# Reading a series of minibinder mutations against RidA

The target is the enamine deaminase RidA from the Bacteroidota/Chlorobiota group.

Target sequence: MRIIQTENMLAPNGHYSQCIEHNGILYLSGQLPIDPQTKTIPRTISEQTILVLKNIASILHEAGSDKNNVLQGRIYIPSIKLWDEVNTVYSKFFGTHQPVRCIIPTNELHYGALIEIEVTAILKP

Starting minibinder, 89 residues: SKKLKKLFAKLLKEARKAKTAEEVFDAMLKFAAEAEAAGFSDKEIDAGLEVVYDLLDINGNKPYSELFSEKAAKKAMKTFEKALKKVNQ

Predicted starting complex, target first:
């Protein structure tokens, strides 16, 4: 078991790890749309989705993986009405790669975020 | 609006020069931040981001100079202008 923390992402603010690798499987904590440099959340759902996926891609890259090696995505949104906008960004990000997926309508996310995404991936072959 | 179209043209030029998908994402977020600061609506901003995502080939092997060529940028601007008219109806 390896604990992975990228230098260019926010350190965990709580009792959790950013990423854990075990037996070639990567378990990422849920990512919020927080800019790791400015520590701000963009206003719109499309911006937030872009940023969440960018943050996930950065963690995967540092861990020795990429978006094409994502096995599962869990998408947390405070209203199912946001899904169409999220899906436009999400589907283009993965392209022809289609991880298994679950969409979970929630109550409020931390910091007023409109989206959080949790992924499980494998190391690049 | 004239200002929003100028910001979108800047986004397209930055995307054309990008070496990675991450640099295109950064240009998109910069466009959105500048448009927010200028007082444009969420729908107007998202319309622009969606046009760029439709051009972006994250999984392909085409260079960004081709995906965001001058010809593609002109078509993208026209698509954005049409989307803005719908949003502002």
């Amino acid at each position: 078991m390896r604990i992975i923390q990228t230098e260019n992402m926010l350190a965990p603010n709580g009792h959790y790890s950013q990423c854990i690798e075990h037996n070639g499987i990567l378990y990422l904590s849920g990512q919020l749309p927080i800019d790791p440099q400015t520590k701000t959340i963009p206003r719109t759902i499309s911006e937030q989705t872009i940023l969440v996926l960018k943050n996930i891609a950065s963690i995967l890259h540092e861990a020795g993986s990429d978006k094409n090696n994502v096995l599962q995505g869990r998408i947390y949104i405070p209203s199912i009405k946001l899904w169409d906008e999220v899906n436009t960004v999400y589907s283009k990000f993965f392209g022809t790669h289609q991880p298994v997926r679950c969409i979970i309508p929630t109550n409020e996310l931390h910091y007023g975020a409109l989206i959080e995404i949790e992924v499980t991936a494998i190391l690049k072959p | 609006s004239k200002k929003l179209k100028k910001l979108f043209a800047k986004l397209l030029k930055e995307a054309r020069k990008a070496k990675t998908a991450e640099e295109v994402f950064d240009a998109m977020l910069k466009f959105a931040a500048e448009a927010e600061a200028a007082g444009f609506s969420d729908k107007e901003i998202d319309a622009g981001l969606e046009v760029v995502y439709d051009l972006l080939d994250i999984n392909g092997n085409k260079p960004y100079s081709e995906l965001f060529s001058e010809k593609a940028a002109k078509k993208a601007m026209k698509t954005f202008e049409k989307a803005l008219k719908k949003v502002n109806q």

The site lies mainly on two target helices, one carrying E47, I50 and K54, the other E85, T88, V89, K92 and F93. Target I50, V89 and F93 form a hydrophobic patch bordered by charges, with loop residues R43 and T44 at one edge. The binder meets this surface with its second and third helices and the following loop.

All structures and outcomes here come from computational prediction, and none has been confirmed by experiment.

## Design 1: D54->T

Binder D54, on helix 3, only grazes target K92. Threonine is predicted to be tolerated, scoring about level with the start, which remains the best design so far. T54 makes no stable target contact, so there is probably little here to lose.

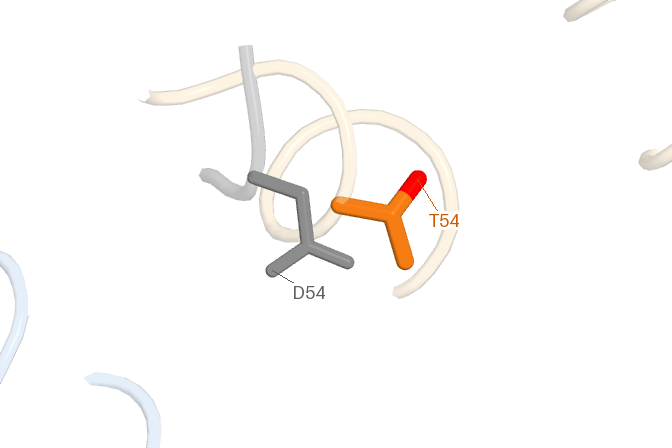
D54->T, with the old side chain in gray and the new one in orange; target residues, blue in the close-ups, are too distant to appear here. Here and below, any dashes link polar atoms that lie close in one sampled model; the text goes by what most predictions agree on, which may be fewer bonds.

## Design 2: D26->W

On helix 2, binder D26 forms a salt bridge with target K54. The mutant is predicted to bind worse and is dropped. It has no reliable modelled pose, so the cause is uncertain, though a bulky indole may be hard to fit beside the lysine.

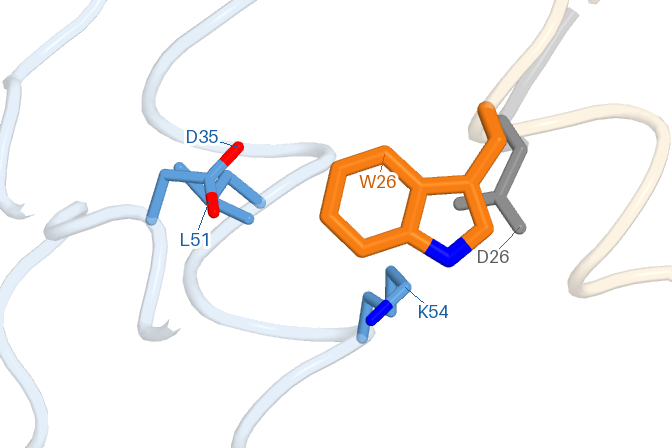
D26->W with target D35, L51 and K54.

## Design 3: E36->R

Binder E36, on helix 2, rests against target R43 and hydrogen-bonds to its backbone, but also sits near the negative target E47. Arginine is predicted to be advantageous, and this becomes the best design so far.

R36 forms a salt bridge with E47 and still touches R43. Turning repulsion into attraction apparently outweighs both the proximity of two arginines and the loss of hydrogen bonds, including those from the backbones of binder F40 and L56.

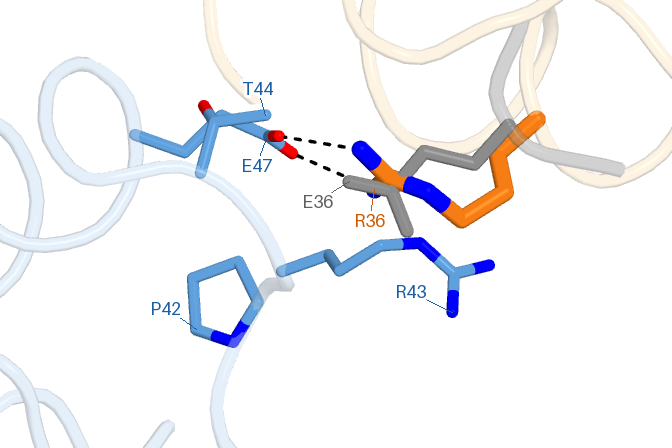
E36->R with target P42, R43, T44 and E47.

## Design 4: L29->Y

Binder L29, in the middle of helix 2, nestles against target E47, I50 and L51. Tyrosine scores far below the best design so far, and leucine stays. The complex cannot be modelled with confidence, plausibly because a long, rigid ring overfills a space suited to leucine.

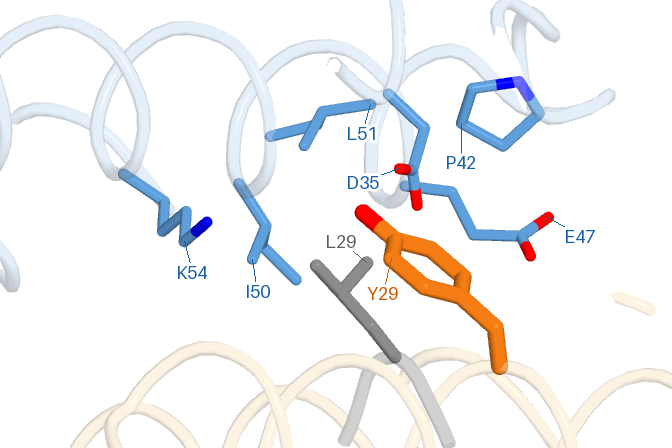
L29->Y amid target residues including E47, I50, L51 and K54.

## Design 5: M28->A/R36->E

Binder M28, on helix 2, touches target I50, while R36 pairs with target E47. The combination is predicted to be very damaging and is discarded, with no dependable pose to inspect. Glutamate brings back the less favorable charge of the start, and trimming methionine probably adds to the loss by uncovering part of I50.

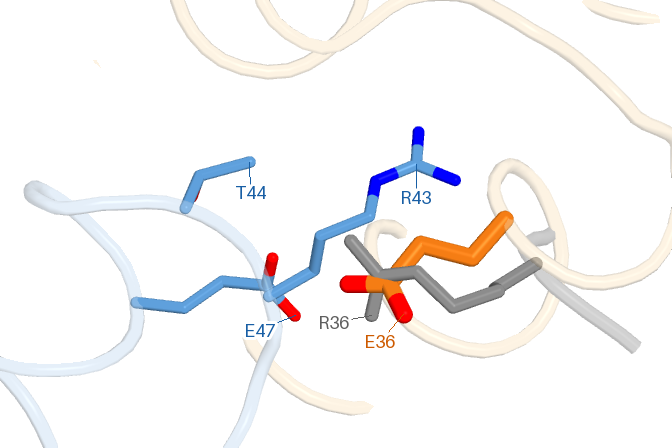
R36->E with target R43, T44 and E47.

## Design 6: L29->K/D46->S

Binder L29 lies against target E47, I50 and L51, and D46, on helix 3, hydrogen-bonds to target T44. This design is predicted to bind much more weakly, so neither mutation is kept. Its placement on the target is uncertain. Burying a charge beside hydrophobic residues, losing the hydrogen bond, or both could be responsible.

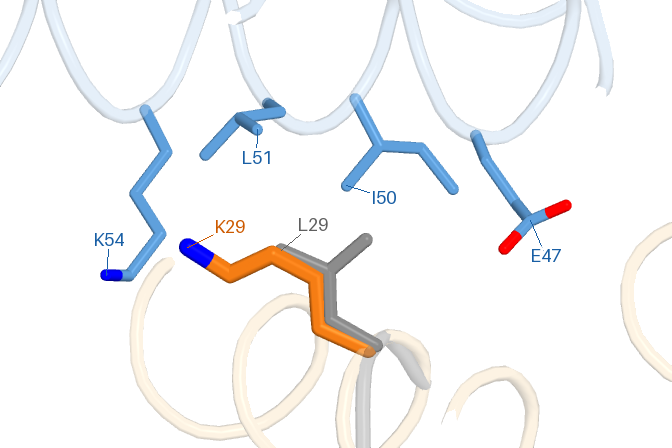
L29->K, laid onto the earlier design's pose, with target E47, I50, L51 and K54.

## Design 7: D42->L

Binder D42, on helix 3, contacts target R43 and T44 and makes a salt bridge with the arginine. Leucine is predicted to be highly damaging, and aspartate is retained. No trustworthy pose emerges, but leucine is similar in size and uncharged, which suggests that this edge depends on the charge pair.

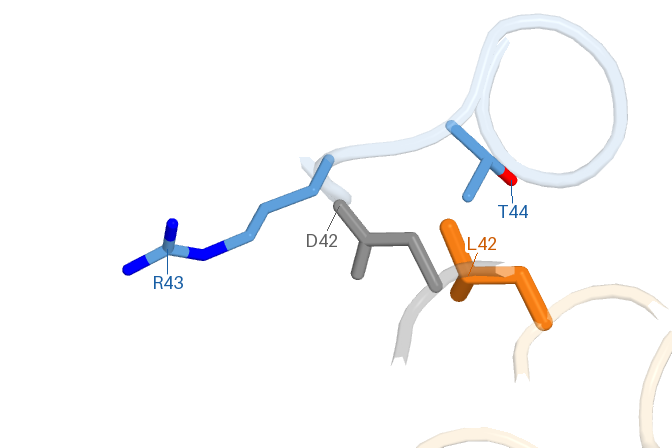
D42->L with target R43 and T44.

## Design 8: D26->W

This time the mutation is made alongside R36, with binder D26 both touching and ion-paired to target K54. It scores far below the best design so far and is set aside. W26 still leans on K54 but cannot pair with its charge, so lost attraction, added bulk or both may be the cost.

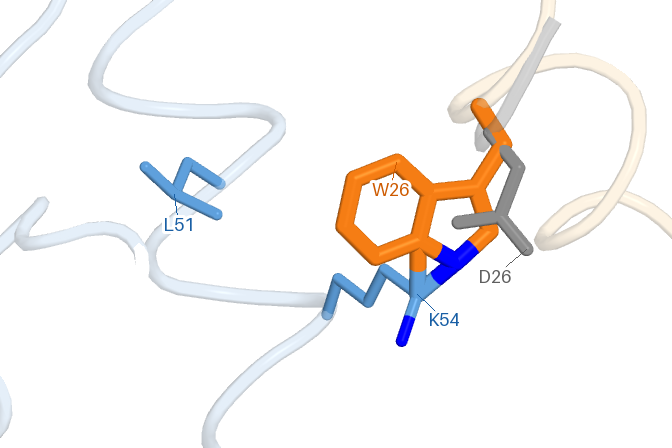
D26->W with target L51 and K54.

## Design 9: Y53->L

Binder Y53, on helix 3, spans target I50, T88, V89 and K92. With leucine, the design is predicted to bind much more tightly and becomes the best design so far.

The leucine gives up I50, keeps the other contacts and adds a backbone hydrogen bond to K92. In the binder's loop, L56 regains its own backbone bond to K92, and I58 reaches target S91. The smaller side chain probably lets this end of the binder settle more snugly.

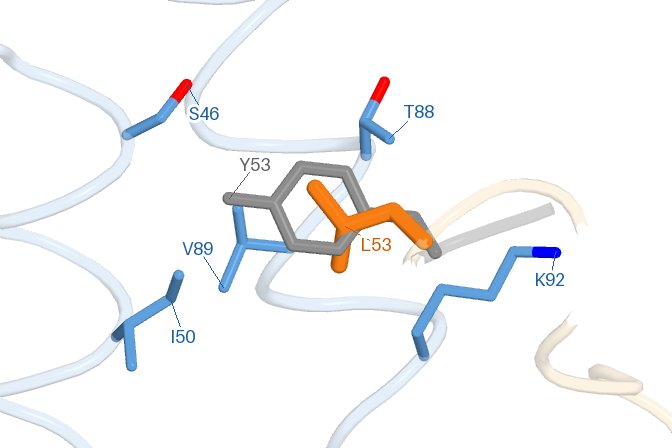
Y53->L with target S46, I50, T88, V89 and K92.

## Design 10: A21->I/Y64->F

Binder A21, on helix 2, just brushes target K67 and F93, while Y64, on helix 4, has no lasting target contact. The pair is predicted to bind better, and both mutations join the best design so far.

I21 now sits against K67 and F93, F64 stays out of the interface, and binder L53 loses its packing against target K92. The added hydrophobic surface at position 21 is a plausible explanation, but neither mutation is tested alone.

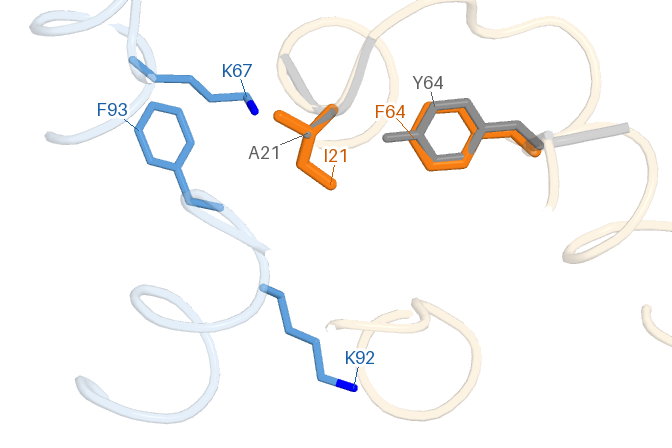
A21->I/Y64->F with target K67, K92 and F93.

## Design 11: R36->Y

Binder R36 lies along target R43 and bridges to target E47. Tyrosine is predicted to bind more weakly, so arginine stays. Y36 touches and hydrogen-bonds to R43, but the salt bridge is gone. Together with design 3, this suggests that pairing with E47 is worth more than a hydrogen bond to R43.

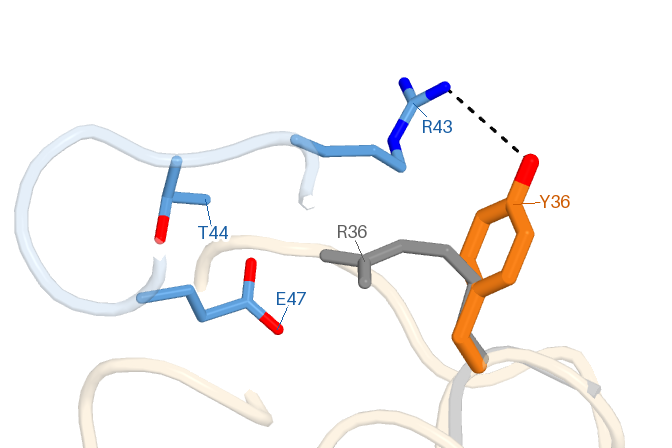
R36->Y with target R43, T44 and E47.

## Design 12: F25->G/D46->R

Binder F25, on helix 2, covers target I50, L53, V89 and F93. Binder D46 hydrogen-bonds to target T44, near the acidic E47 and E85. The double mutant scores below the best design so far and is not kept.

G25 hardly reaches I50, while R46 trades T44 for a salt bridge with E85, which binder E50 now also approaches with a like charge. Glycine removes hydrophobic cover and tends to weaken helices, which may outweigh the new bridge, though the two effects cannot be separated.

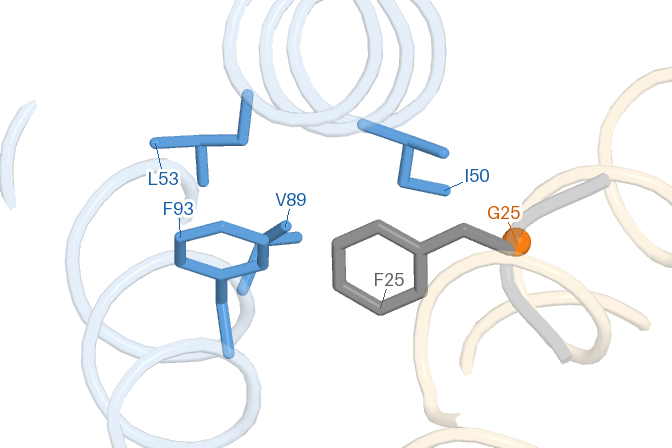
F25->G with target I50, L53, V89 and F93.

## Design 13: D54->E

Binder D54 makes only glancing contact with target K92. Glutamate is predicted to be tolerated, leaving the best design so far unchanged. Binder I58 picks up a contact with K92, but the longer acid itself still scarcely reaches it, consistent with a peripheral position.

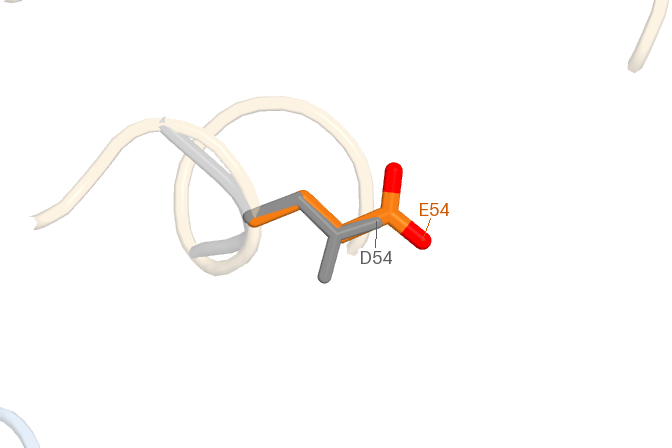
D54->E, with no target residue near enough to be drawn.

## Design 14: D26->T

Binder D26 holds target K54 through both packing and a salt bridge. Threonine scores about the same and is not carried forward. T26 touches K54 without the bridge, so the charge looks dispensable. That points to size or shape as the likelier problem with tryptophan in designs 2 and 8.

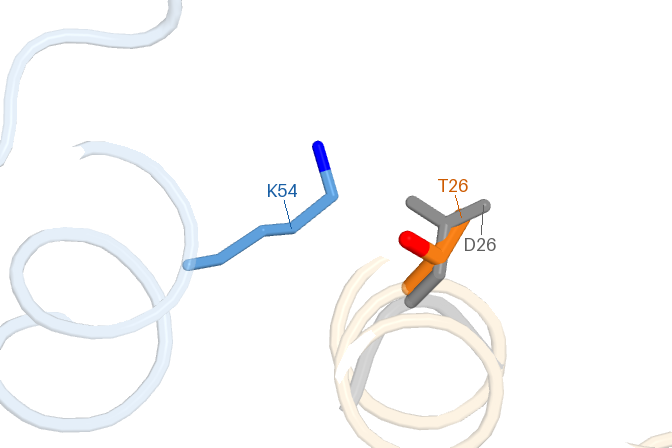
D26->T with target K54.

## Design 15: F25->L/R36->S

Binder F25 sits on the hydrophobic patch, and R36 pairs with target E47. Replacing both is predicted to be very damaging, and the design is dropped. L25 keeps target I50 and F93 but misses target L53 and V89, while S36 loses the bridge and only skims target R43. Two separate parts of the interface thin out, and both may contribute.

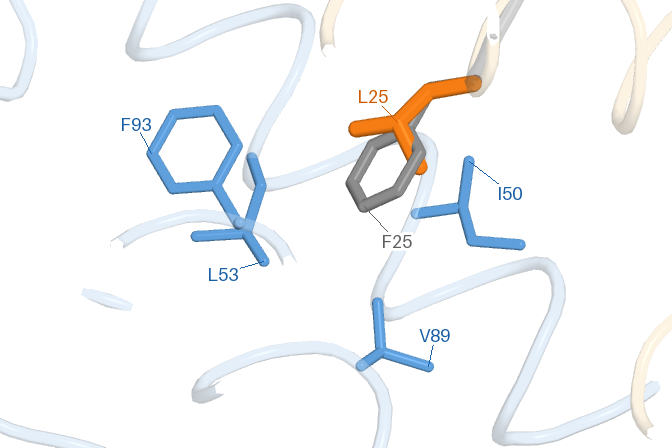
F25->L with target I50, L53, V89 and F93.

## Design 16: F25->I

Here only binder F25 changes, the ring that contacts target I50, L53, V89 and F93. Isoleucine is predicted to bind worse, so phenylalanine stays.

I25 touches target I50, K54 and F93 but loses target L53 and V89. Contacts shift elsewhere too, including a new salt bridge from binder D54 to target K92. Hydrophobicity alone seems insufficient, probably because spanning the patch takes the reach of the ring.

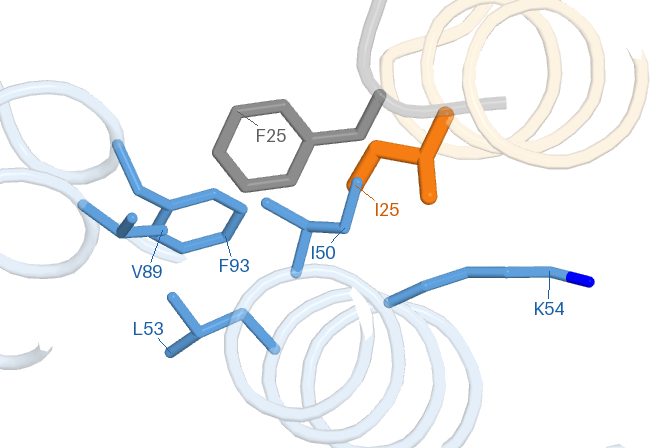
F25->I with target I50, L53, K54, V89 and F93.

## Design 17: I58->T

Binder I58, in the loop after helix 3, rests on target S91 and G95. Threonine is predicted to be tolerated, with no clear gain, and isoleucine stays. T58 keeps both contacts and adds target K92 and a backbone-to-backbone hydrogen bond with target T96. The contacts do not explain why these additions bring no benefit.

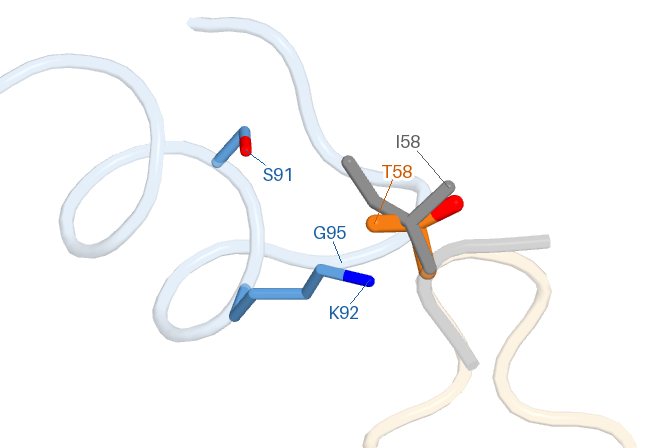
I58->T with target S91, K92 and G95.

## The best design overall

Design 10 is the best of the series. It carries A21->I/E36->R/Y53->L/Y64->F and is predicted to bind far better than the start.

Final sequence: SKKLKKLFAKLLKEARKAKTIEEVFDAMLKFAAEARAAGFSDKEIDAGLEVVLDLLDINGNKPFSELFSEKAAKKAMKTFEKALKKVNQ

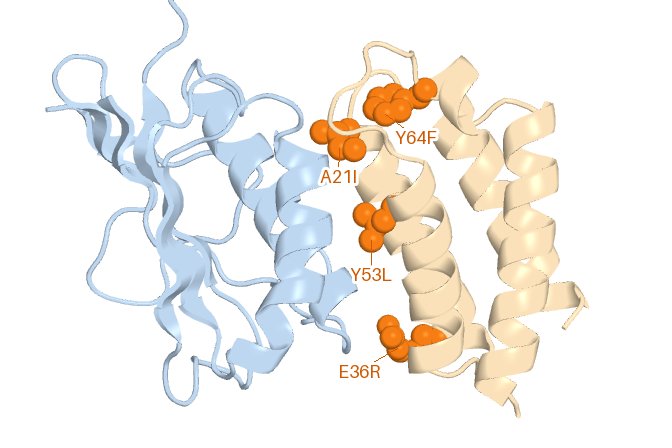
The final complex, with the target in pale blue, the binder in pale orange and the side chains that differ from the start as orange spheres.

## What this target wants from a binder

The predictions favor a closely fitted hydrophobic center. That means phenylalanine at binder position 25 across target I50, L53, V89 and F93, leucine at 29 beside target I50 and L51, and leucine in preference to tyrosine at 53, against target T88 and V89. Binder I21 and M28 may extend this surface, though the evidence comes only from paired mutations.

At the polar edge, they favor complementary charges, with binder R36 facing target E47 and binder D42 facing target R43. Binder positions 54 and 58 accept the substitutions tried, and 26 takes either aspartate or threonine.

The predictions argue against large rings at 26 and 29, smaller side chains at 25, removing or reversing the positive charge at 36, and a hydrophobic replacement for the acid at 42.